# Fitting an antibody to a polar helical face of ZapA

A surface rich in serines, amides and charged side chains is well satisfied by water. An antibody covering it must replace the hydrogen bonds it displaces while finding the scattered nonpolar patches. This is the problem posed by a largely helical site on the cell division protein ZapA from Candidatus Kinetoplastibacterium.

Target sequence: MKQIDVSILGRDYSLVCSESEKDNLISAVSYVNDLASQIQEKSKSYTNERVAVMVALQIAGELMGTKISDKSSIIEGVSIGEIREKIDSISLRIESILKK

Starting antibody Fv: VH: EVQLVESGGGLVQPGGSLRLSCAASGFTLSKYSMSWVRQAPGKGLEWVATIYSGIDKTYYLDSVKGRFTISRDSSKNTLYLQMNSLRAEDTAVYYCAPIGLSDENYWGQGTLVTVSS VL: DIQMTQSPSSLSASVGDRVTITCKASQNIYTRLAWYQQKPGKAPKTLIYLAKFLATGVPSRFSGSGSGTDFTLTISSLQPEDFATYFCLQALRAPLTFGQGTKVEIK

A model of the two together, with the target as the first chain:
């Protein structure tokens, strides 16, 4: 077994894998980081938690064969914009209740 | 606006060295996995090297391994390719790009490296 | 290493034609395939990422399909600006590998 130290969304992880899985794990971490960076550049106010959720949804959409984007949202599945708006709405409601 | 500008190419003798630079603007280069890709005159595209985001890991084309070093400087938002022990077959236009997974077109114009006596 | 084989290596077509280019991987790359367009003297341009999704600003006449080892780029109605060389790339893992290219020329 091999330990690999990685950084994802500003946090460090020590991951363990077999030698044969090492290159695939490195590619997966890089993919997650590249997606996270793209989302952060387009939505600079997002917390790391919101970015992580959006990355997970992008990857899940890829697995289901559904593009998650504003261009194809109604015909091909849920858009990231719609998900982001719903998450933001819930966050604002919670903040409103807690602060006032 | 996103921009990548390669520089540092030129004419060099076999055995010589060059350092290529790729200056990025409009995005944070260190947050992306970055690659160097080359194209010899009249030929196709050939991957040369990659530096991954989030991992201190680099990969190289076998024929350049040990001679070329990919690196980046986050403070200058710049990617580098140090090329040592240059050979005639290294003659190409060199591009930098975050290839493979981007929904955006982030390719520079390229810089020409010519290795000849 | 994962080899990528494109076919055809060149083709001639008329404006309005449907054009199909294929790319075959030597092993399963899932959907980790991209397509690039390159015109003479210019840098490559990203067309398709993750086998089937259009990059920003790419016209809807371009489409990609496939998963695993067999992939297709289709231009539904060829336009004058589409005469170029097209490359596929596997982006599953290093060493990243390009297909040899397909040149599309005016008939």
């Amino acid at each position: 077994m091999k330990q690999i130290d990685v950084s994802i969304l500003g946090r460090d992880y020590s991951l363990v894998c077999s030698e044969s899985e090492k290159d695939n794990l490195i590619s997966a971490v890089s993919y997650v980081n590249d997606l996270a960076s793209q989302i952060q550049e387009k939505s600079k106010s997002y917390t790391n938690e919101r970015v992580a959720v959006m990355v997970a949804l992008q990857i899940a959409g890829e697995l289901m064969g559904t593009k998650i984007s504003d261009k194809s949202s109604i015909i091909e599945g849920v858009s990231i914009g719609e998900i982001r708006e719903k998450i933001d709405s819930i966050s604002l409601r919670i903040e409103s209740i807690l602060k006032k | 606006e996103v921009q990548l500008v390669e520089s540092g190419g030129g004419l060099v003798q076999p055995g010589g060295s060059l350092r290529l630079s790729c200056a990025a603007s409009g995005f944070t280069l260190s947050k992306y996995s970055m690659s160097w890709v080359r194209q010899a005159p009249g030929k196709g595209l050939e991957w040369v090297a990659t530096i991954y985001s989030g991992i201190d890991k680099t990969y190289y084309l076998d024929s350049v391994k040990g001679r070329f070093t990919i690196s980046r400087d986050s403070s200058k938002n710049t990617l580098y390719l140090q090329m040592n022990s240059l050979r005639a077959e290294d003659t190409a236009v060199y591009y930098c790009a975050p290839i493979g997974l981007s929904d955006e077109n982030y390719w520079g114009q390229g810089t020409l490296v010519t290795v000849s006596s | 290493d994962i080899q990528m084989t494109q076919s055809p290596s060149s083709l001639s077509a008329s404006v309005g034609d449907r054009v199909t280019i294929t790319c075959k991987a030597s092993q399963n790359i899932y959907t980790r395939l991209a397509w690039y367009q390159q015109k003479p003297g210019k840098a490559p341009k990203t067309l398709i990422y993750l086998a089937k999704f259009l990059a920003t600003g790419v016209p809807s006449r371009f489409s990609g399909s496939g998963s695993g080892t067999d992939f297709t780029l289709t231009i539904s109605s060829l336009q004058p600006e589409d005469f170029a060389t097209y490359f596929c790339l596997q982006a599953l893992r290093a060493p990243l590998t390009f297909g040899q290219g397909t040149k599309v020329e005016i008939k």

All structures here are predicted, and every binding outcome is computed from them rather than measured. Numbering runs sequentially along each chain. Antibody residues are marked heavy-chain or light-chain, and each design is compared with the baseline, the best design so far.

## Design 1

Heavy-chain Y52 rests against ZapA I26 and S30, heavy-chain L101 meets ZapA Y31, and light-chain T31 hydrogen-bonds to ZapA E62. Is heavy-chain Y52Q/L101F with light-chain T31R a help, a hindrance, or neither for predicted binding?

Result: A hindrance. No reliable pose emerges, so contacts cannot explain the loss, and no single replacement can be blamed.

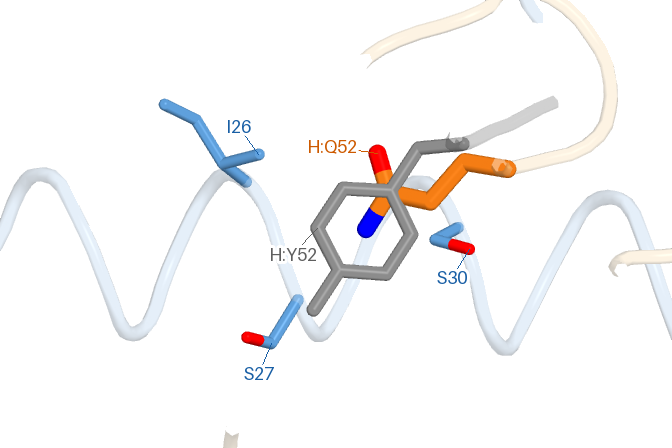
Heavy-chain Y52Q, with the old side chain gray, the new one orange, and ZapA I26, S27 and S30 blue. Only one of the repeated predictions is pictured each time, with dashes for its possible hydrogen bonds; some don't hold up in repeat predictions, and the text doesn't count them.

## Design 2

Heavy-chain K57 touches ZapA I26 near the positive K22, while light-chain L50 contacts ZapA E62. What does heavy-chain K57L with light-chain L50M do to the modelled interaction?

Result: It tightens, and both replacements enter the baseline. The leucine keeps the I26 contact, the methionine reaches ZapA Y31 as well as E62, and light-chain R93 gains a hydrogen bond to ZapA N24. Reduced charge repulsion and broader packing may each contribute.

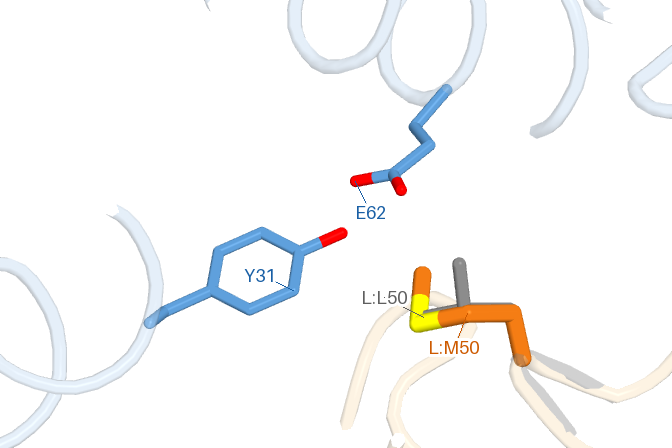
Light-chain L50M beside ZapA Y31 and E62, with the old binder overlaid on the new pose.

## Design 3

Heavy-chain Y32 contacts ZapA S37 and E41, heavy-chain S53 hydrogen-bonds to ZapA N33 and D34, and heavy-chain Y59 engages ZapA D23 and I26. How is predicted binding affected by heavy-chain Y32T/S53Q/Y59W?

Result: Very negatively. The antibody cannot be placed with confidence. All the replaced residues made hydrogen bonds, so disrupted polar pairing is a plausible cause.

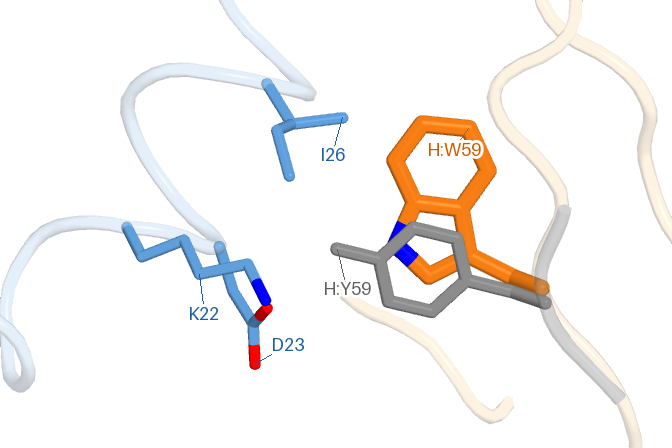
Heavy-chain Y59W, overlaid on the earlier pose, near ZapA K22, D23 and I26.

## Design 4

Heavy-chain G54 forms a backbone-to-backbone hydrogen bond with S7 in a ZapA strand. In which direction does G54S push predicted binding?

Result: Downward. The serine lies against ZapA N33, and the strand bond disappears. Glycine probably permits a backbone shape or close approach that a side chain obstructs.

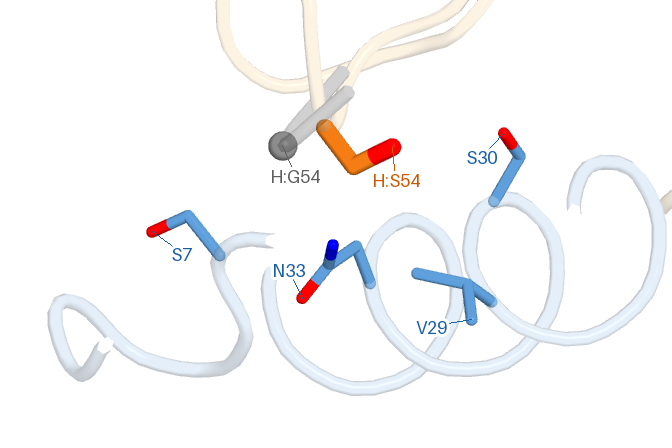
Heavy-chain G54S with ZapA S7, V29, S30 and N33.

## Design 5

The baseline retains heavy-chain G54 and its bond to ZapA S7, while light-chain Y49, in the framework, has no consistent contact. Does heavy-chain G54L with light-chain Y49K help predicted binding, hinder it, or neither?

Result: It hinders greatly, leaving no dependable pose. Losing the glycine may again matter, although the lysine could also contribute.

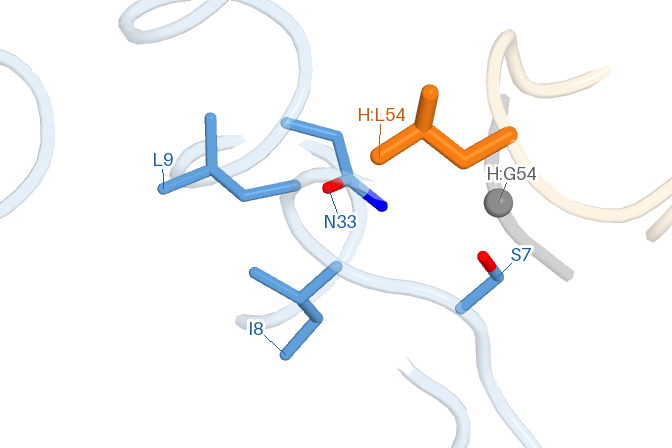
Heavy-chain G54L, overlaid on the earlier pose, near ZapA S7, I8, L9 and N33.

## Design 6

Heavy-chain I55 nestles against ZapA V6, I26 and V29. What does I55S do to the modelled interaction?

Result: It tightens, and I55S is kept. The serine only grazes ZapA D5, V6 and I26, but heavy-chain Y32 now meets ZapA D34 and heavy-chain S53 hydrogen-bonds to the backbone of ZapA S30. A smaller residue may let neighboring loops settle closer.

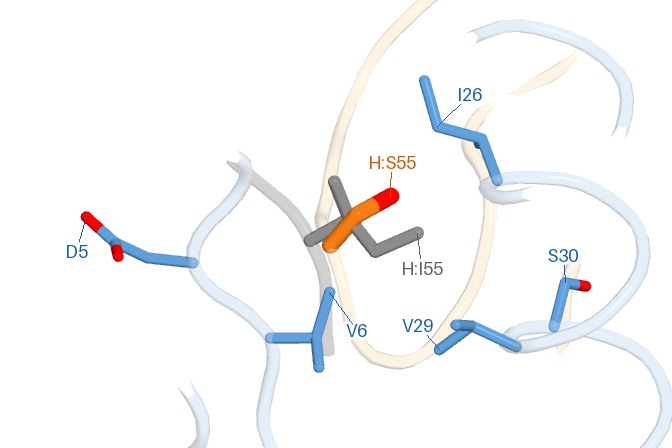
Heavy-chain I55S with ZapA D5, V6, I26, V29 and S30.

## Design 7

Heavy-chain Y59 lies across ZapA D23 and I26 and hydrogen-bonds to D23. How is predicted binding affected by Y59L?

Result: Very negatively. The pose becomes uncertain. Leucine lacks both the hydroxyl and the flat ring, suggesting that hydrophobicity alone is insufficient here.

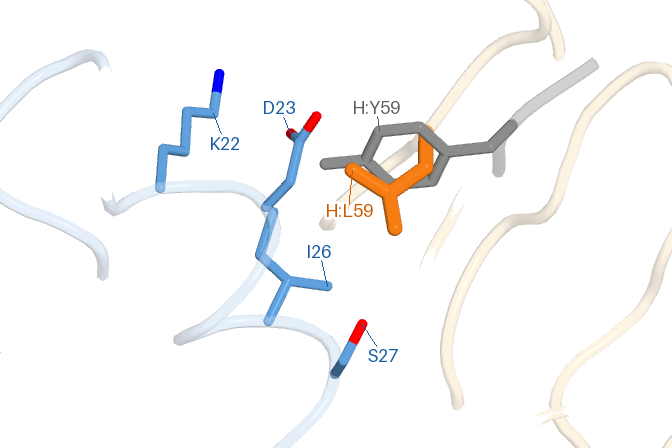
Heavy-chain Y59L with ZapA K22, D23, I26 and S27.

## Design 8

Heavy-chain G100 makes no lasting contact with ZapA. In which direction does G100L push computed binding?

Result: Upward, so G100L joins the baseline. The leucine merely brushes ZapA S30, Y31 and D34. Light-chain K52 and R93 gain packing against ZapA G65 and N24, respectively, while heavy-chain L101 leaves ZapA Y31. The benefit may be indirect, through a resettling of the loops.

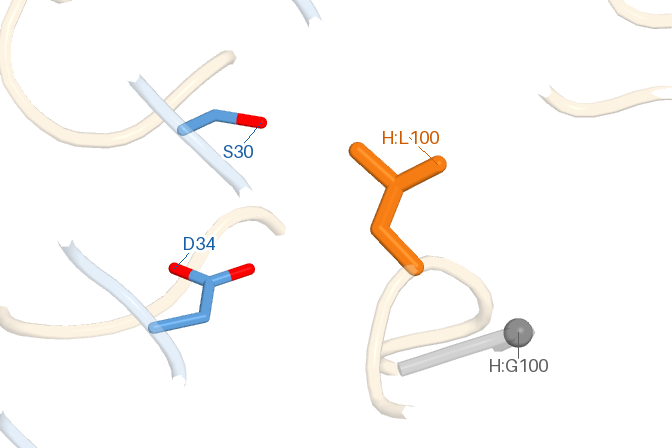
Heavy-chain G100L beside ZapA S30 and D34.

## Design 9

Light-chain R93 rests against ZapA D23 and N24, hydrogen-bonding to the latter. What is your verdict on R93Q for predicted binding: help, hindrance, or neither?

Result: A hindrance. Glutamine scarcely reaches N24, and light-chain K52 loses its packing against ZapA G65. Arginine's length, and perhaps its charge near the acidic D23, seem useful.

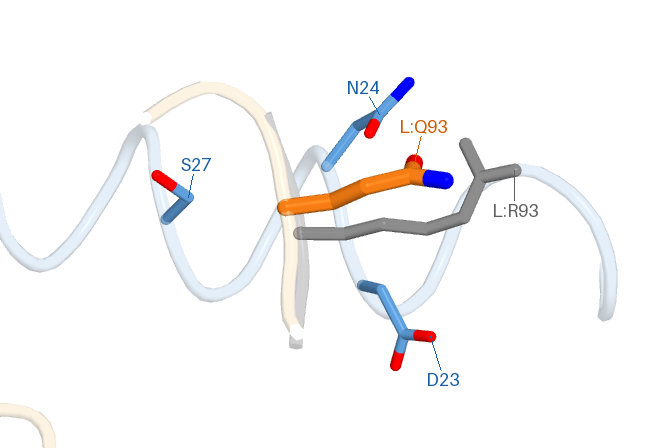
Light-chain R93Q with ZapA D23, N24 and S27.

## Design 10

Heavy-chain S33 hydrogen-bonds to ZapA S30 and D34, while heavy-chain S102 skims ZapA Y31. What does heavy-chain S33L/S102E do to the modelled interaction?

Result: It loosens sharply, and no convincing pose remains. Leucine cannot supply serine's side-chain hydrogen bonds, and glutamate adds charge near an already acidic surface. Either could be responsible.

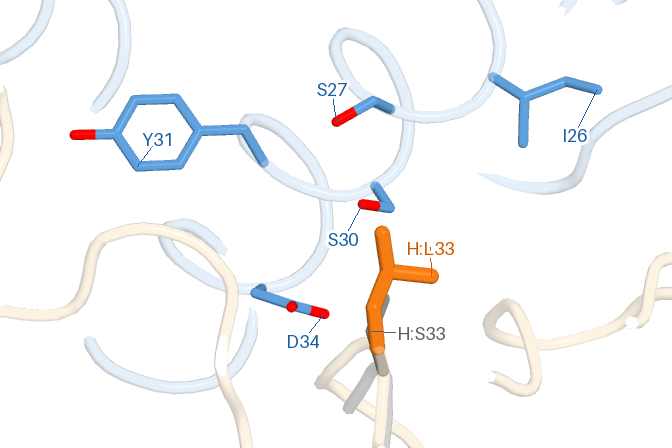
Heavy-chain S33L, overlaid on the earlier pose, near ZapA I26, S27, S30, Y31 and D34.

## Design 11

Heavy-chain F27 lightly touches ZapA E41. How is predicted binding affected by F27Y?

Result: It isn't, really, and the baseline stands. Tyrosine finds no stable contact, so its added hydroxyl probably has little to offer at this edge.

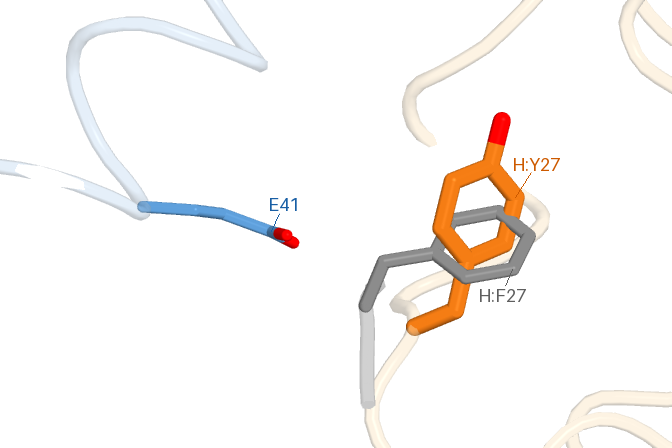
Heavy-chain F27Y near ZapA E41.

## Design 12

Heavy-chain S53 sits against ZapA N33 and hydrogen-bonds to N33 and D34. In which direction does S53L push predicted binding?

Result: Steeply downward. Leucine touches the same residues without bonding to them. Heavy-chain Y32 also loses its bonds to the backbone of ZapA S37 and Q38, and heavy-chain Y52 leaves ZapA S27. Covering polar groups without giving them partners is likely costly.

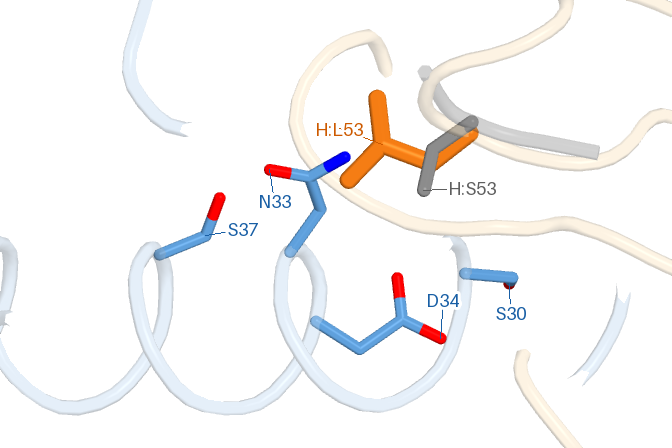
Heavy-chain S53L with ZapA S30, N33, D34 and S37.

## Design 13

Heavy-chain T28 hydrogen-bonds through its backbone to ZapA E41. Is T28V a help, a hindrance, or neither for predicted binding?

Result: Neither, really, so threonine stays. Valine preserves the backbone bond and has a similar shape, suggesting that the hydroxyl is dispensable.

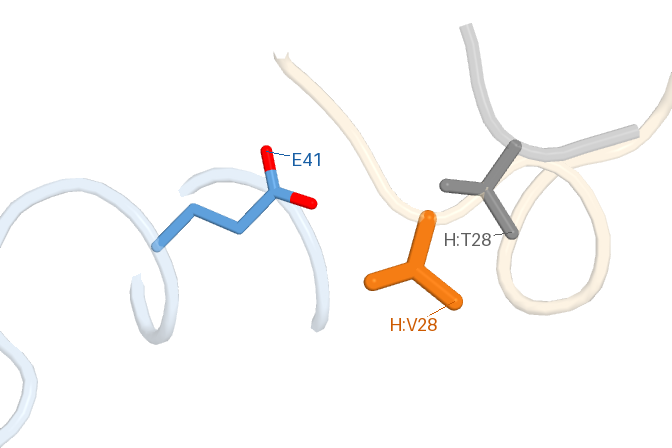
Heavy-chain T28V near ZapA E41.

## Design 14

Heavy-chain I99 and light-chain L96 lack consistent contacts, and heavy-chain S102 grazes ZapA Y31. What does heavy-chain I99L/S102N with light-chain L96Y do to the modelled interaction?

Result: It tightens, and all three replacements carry forward. The tyrosine hydrogen-bonds to ZapA S27 as light-chain A91 loses its bond there, while neither new heavy-chain residue holds a contact. Heavy-chain S55 and L101 gain packing against ZapA V6 and L35, respectively, but heavy-chain S33 loses its bond to ZapA S30 and heavy-chain Y52 leaves S27. The tyrosine's bond may help, though its effect is not isolated.

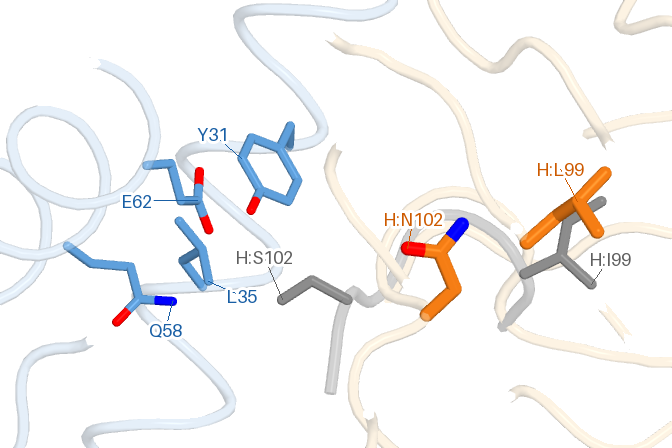
Heavy-chain I99L/S102N with ZapA Y31, L35, Q58 and E62.

## Design 15

Heavy-chain E104 forms a salt bridge with ZapA K42, and light-chain R32 leans on ZapA Y31. How is predicted binding affected by heavy-chain E104D with light-chain R32F?

Result: Very negatively. Neither new residue maintains a contact, and light-chain M50 also loses Y31. Aspartate may be too short for the bridge, and phenylalanine may fit poorly where a flexible arginine lay.

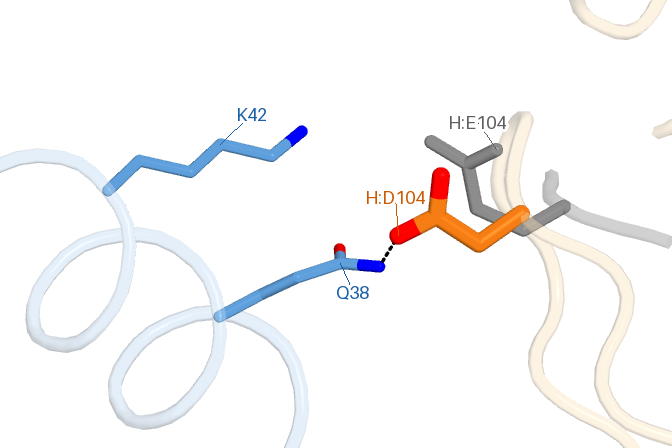
Heavy-chain E104D beside ZapA Q38 and K42.

## Design 16

Heavy-chain Y52 covers ZapA I26 and S30, heavy-chain S53 bonds to ZapA N33 and D34, and heavy-chain Y59 engages ZapA D23 and I26. In which direction does heavy-chain Y52G/S53N/Y59S push computed binding?

Result: Far downward. Asparagine still bonds to N33 and D34, but the tyrosines' contacts nearly vanish and the pose shifts. Heavy-chain T28 and Y32 lose hydrogen bonds. New contacts, including a salt bridge from heavy-chain K31 to ZapA E41, apparently cannot compensate.

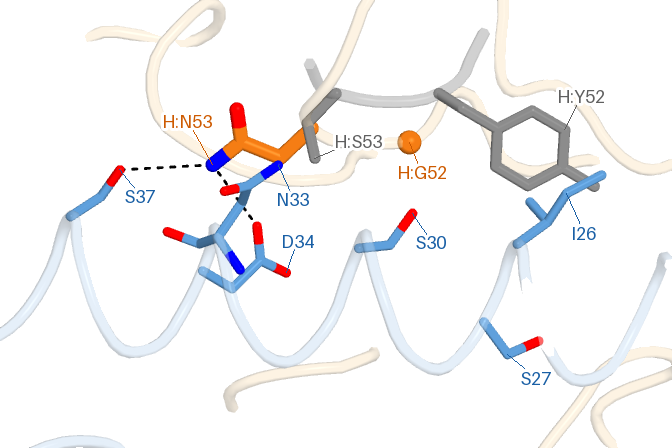
Heavy-chain Y52G/S53N with ZapA I26, S27, S30, N33, D34 and S37.

## Design 17

Light-chain Y49 now brushes ZapA Q58, E62 and K67. Does Y49L help predicted binding, hinder it, or neither?

Result: It hinders greatly. Leucine holds no contact, heavy-chain Y32 loses its bond to the backbone of ZapA S37, and heavy-chain L101 regains ZapA Y31. These modest changes do not explain so large a loss; the tyrosine may support nearby loops.

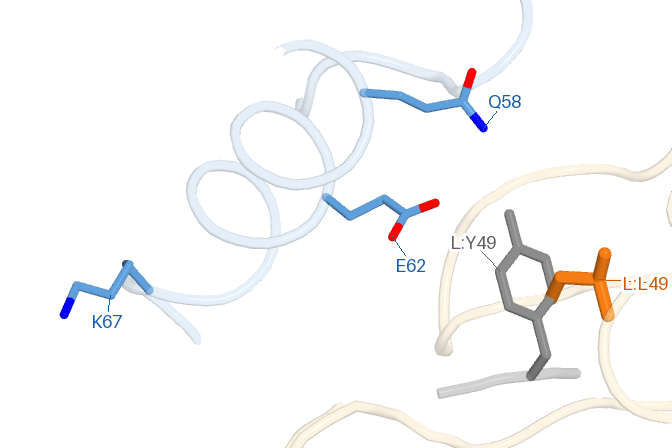
Light-chain Y49L with ZapA Q58, E62 and K67.

## Design 18

Light-chain F53 spreads over ZapA E62 and the loop residues G65, T66 and K67. What does F53S do to the modelled interaction?

Result: It loosens. Serine retains only a glancing contact with E62, probably because it is too small to cover the loop.

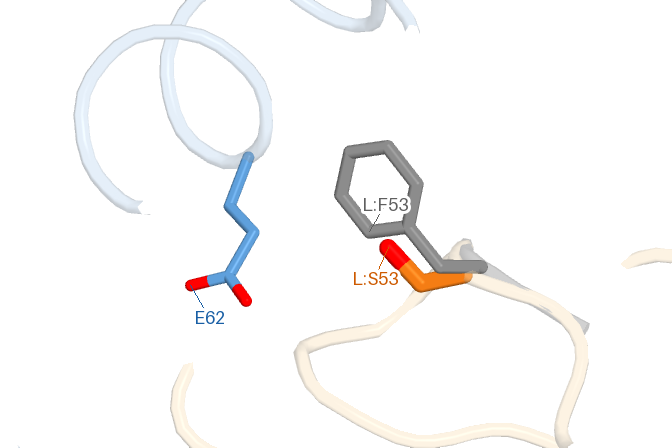
Light-chain F53S beside ZapA E62, with the old binder overlaid on the new pose.

## What the predictions favor

Design 14 is the best overall, with a confidently modelled interface and far better predicted binding than the start. It carries heavy-chain I55S/K57L/I99L/G100L/S102N and light-chain L50M/L96Y.

Final sequence: VH: EVQLVESGGGLVQPGGSLRLSCAASGFTLSKYSMSWVRQAPGKGLEWVATIYSGSDLTYYLDSVKGRFTISRDSSKNTLYLQMNSLRAEDTAVYYCAPLLLNDENYWGQGTLVTVSS VL: DIQMTQSPSSLSASVGDRVTITCKASQNIYTRLAWYQQKPGKAPKTLIYMAKFLATGVPSRFSGSGSGTDFTLTISSLQPEDFATYFCLQALRAPYTFGQGTKVEIK

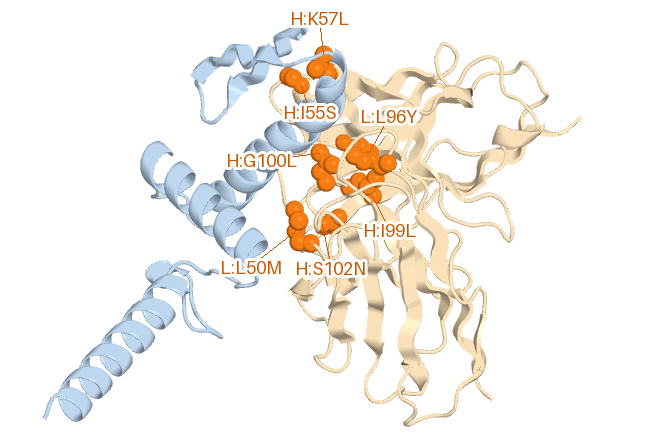
The final complex, with ZapA pale blue, the antibody pale orange, and side chains that differ from the start as orange spheres.

At the center, the predictions favor small hydrogen-bonding residues: heavy-chain S33 and S53 against ZapA D34, and heavy-chain G54 against the strand. Aromatic rings surround them, with heavy-chain Y52 and Y59 over ZapA I26 and heavy-chain Y32 along ZapA D34 to E41. Light-chain F53 covers the target's loop, and light-chain Y96 bonds to ZapA S27.

Long charged side chains suit the edges, with light-chain R93 near ZapA D23 and N24, and heavy-chain E104 opposite ZapA K42. Serine is preferred to isoleucine at heavy-chain 55, and leucine to glycine at heavy-chain 100. Nonpolar heavy-chain L57 and light-chain M50 are favored as a pair.

The predictions argue against adding a side chain at heavy-chain 54, placing nonpolar bulk at heavy-chain 53, or removing the rings of heavy-chain Y59 and light-chain F53. The same caution applies to light-chain Y49, however slight its direct contact appears.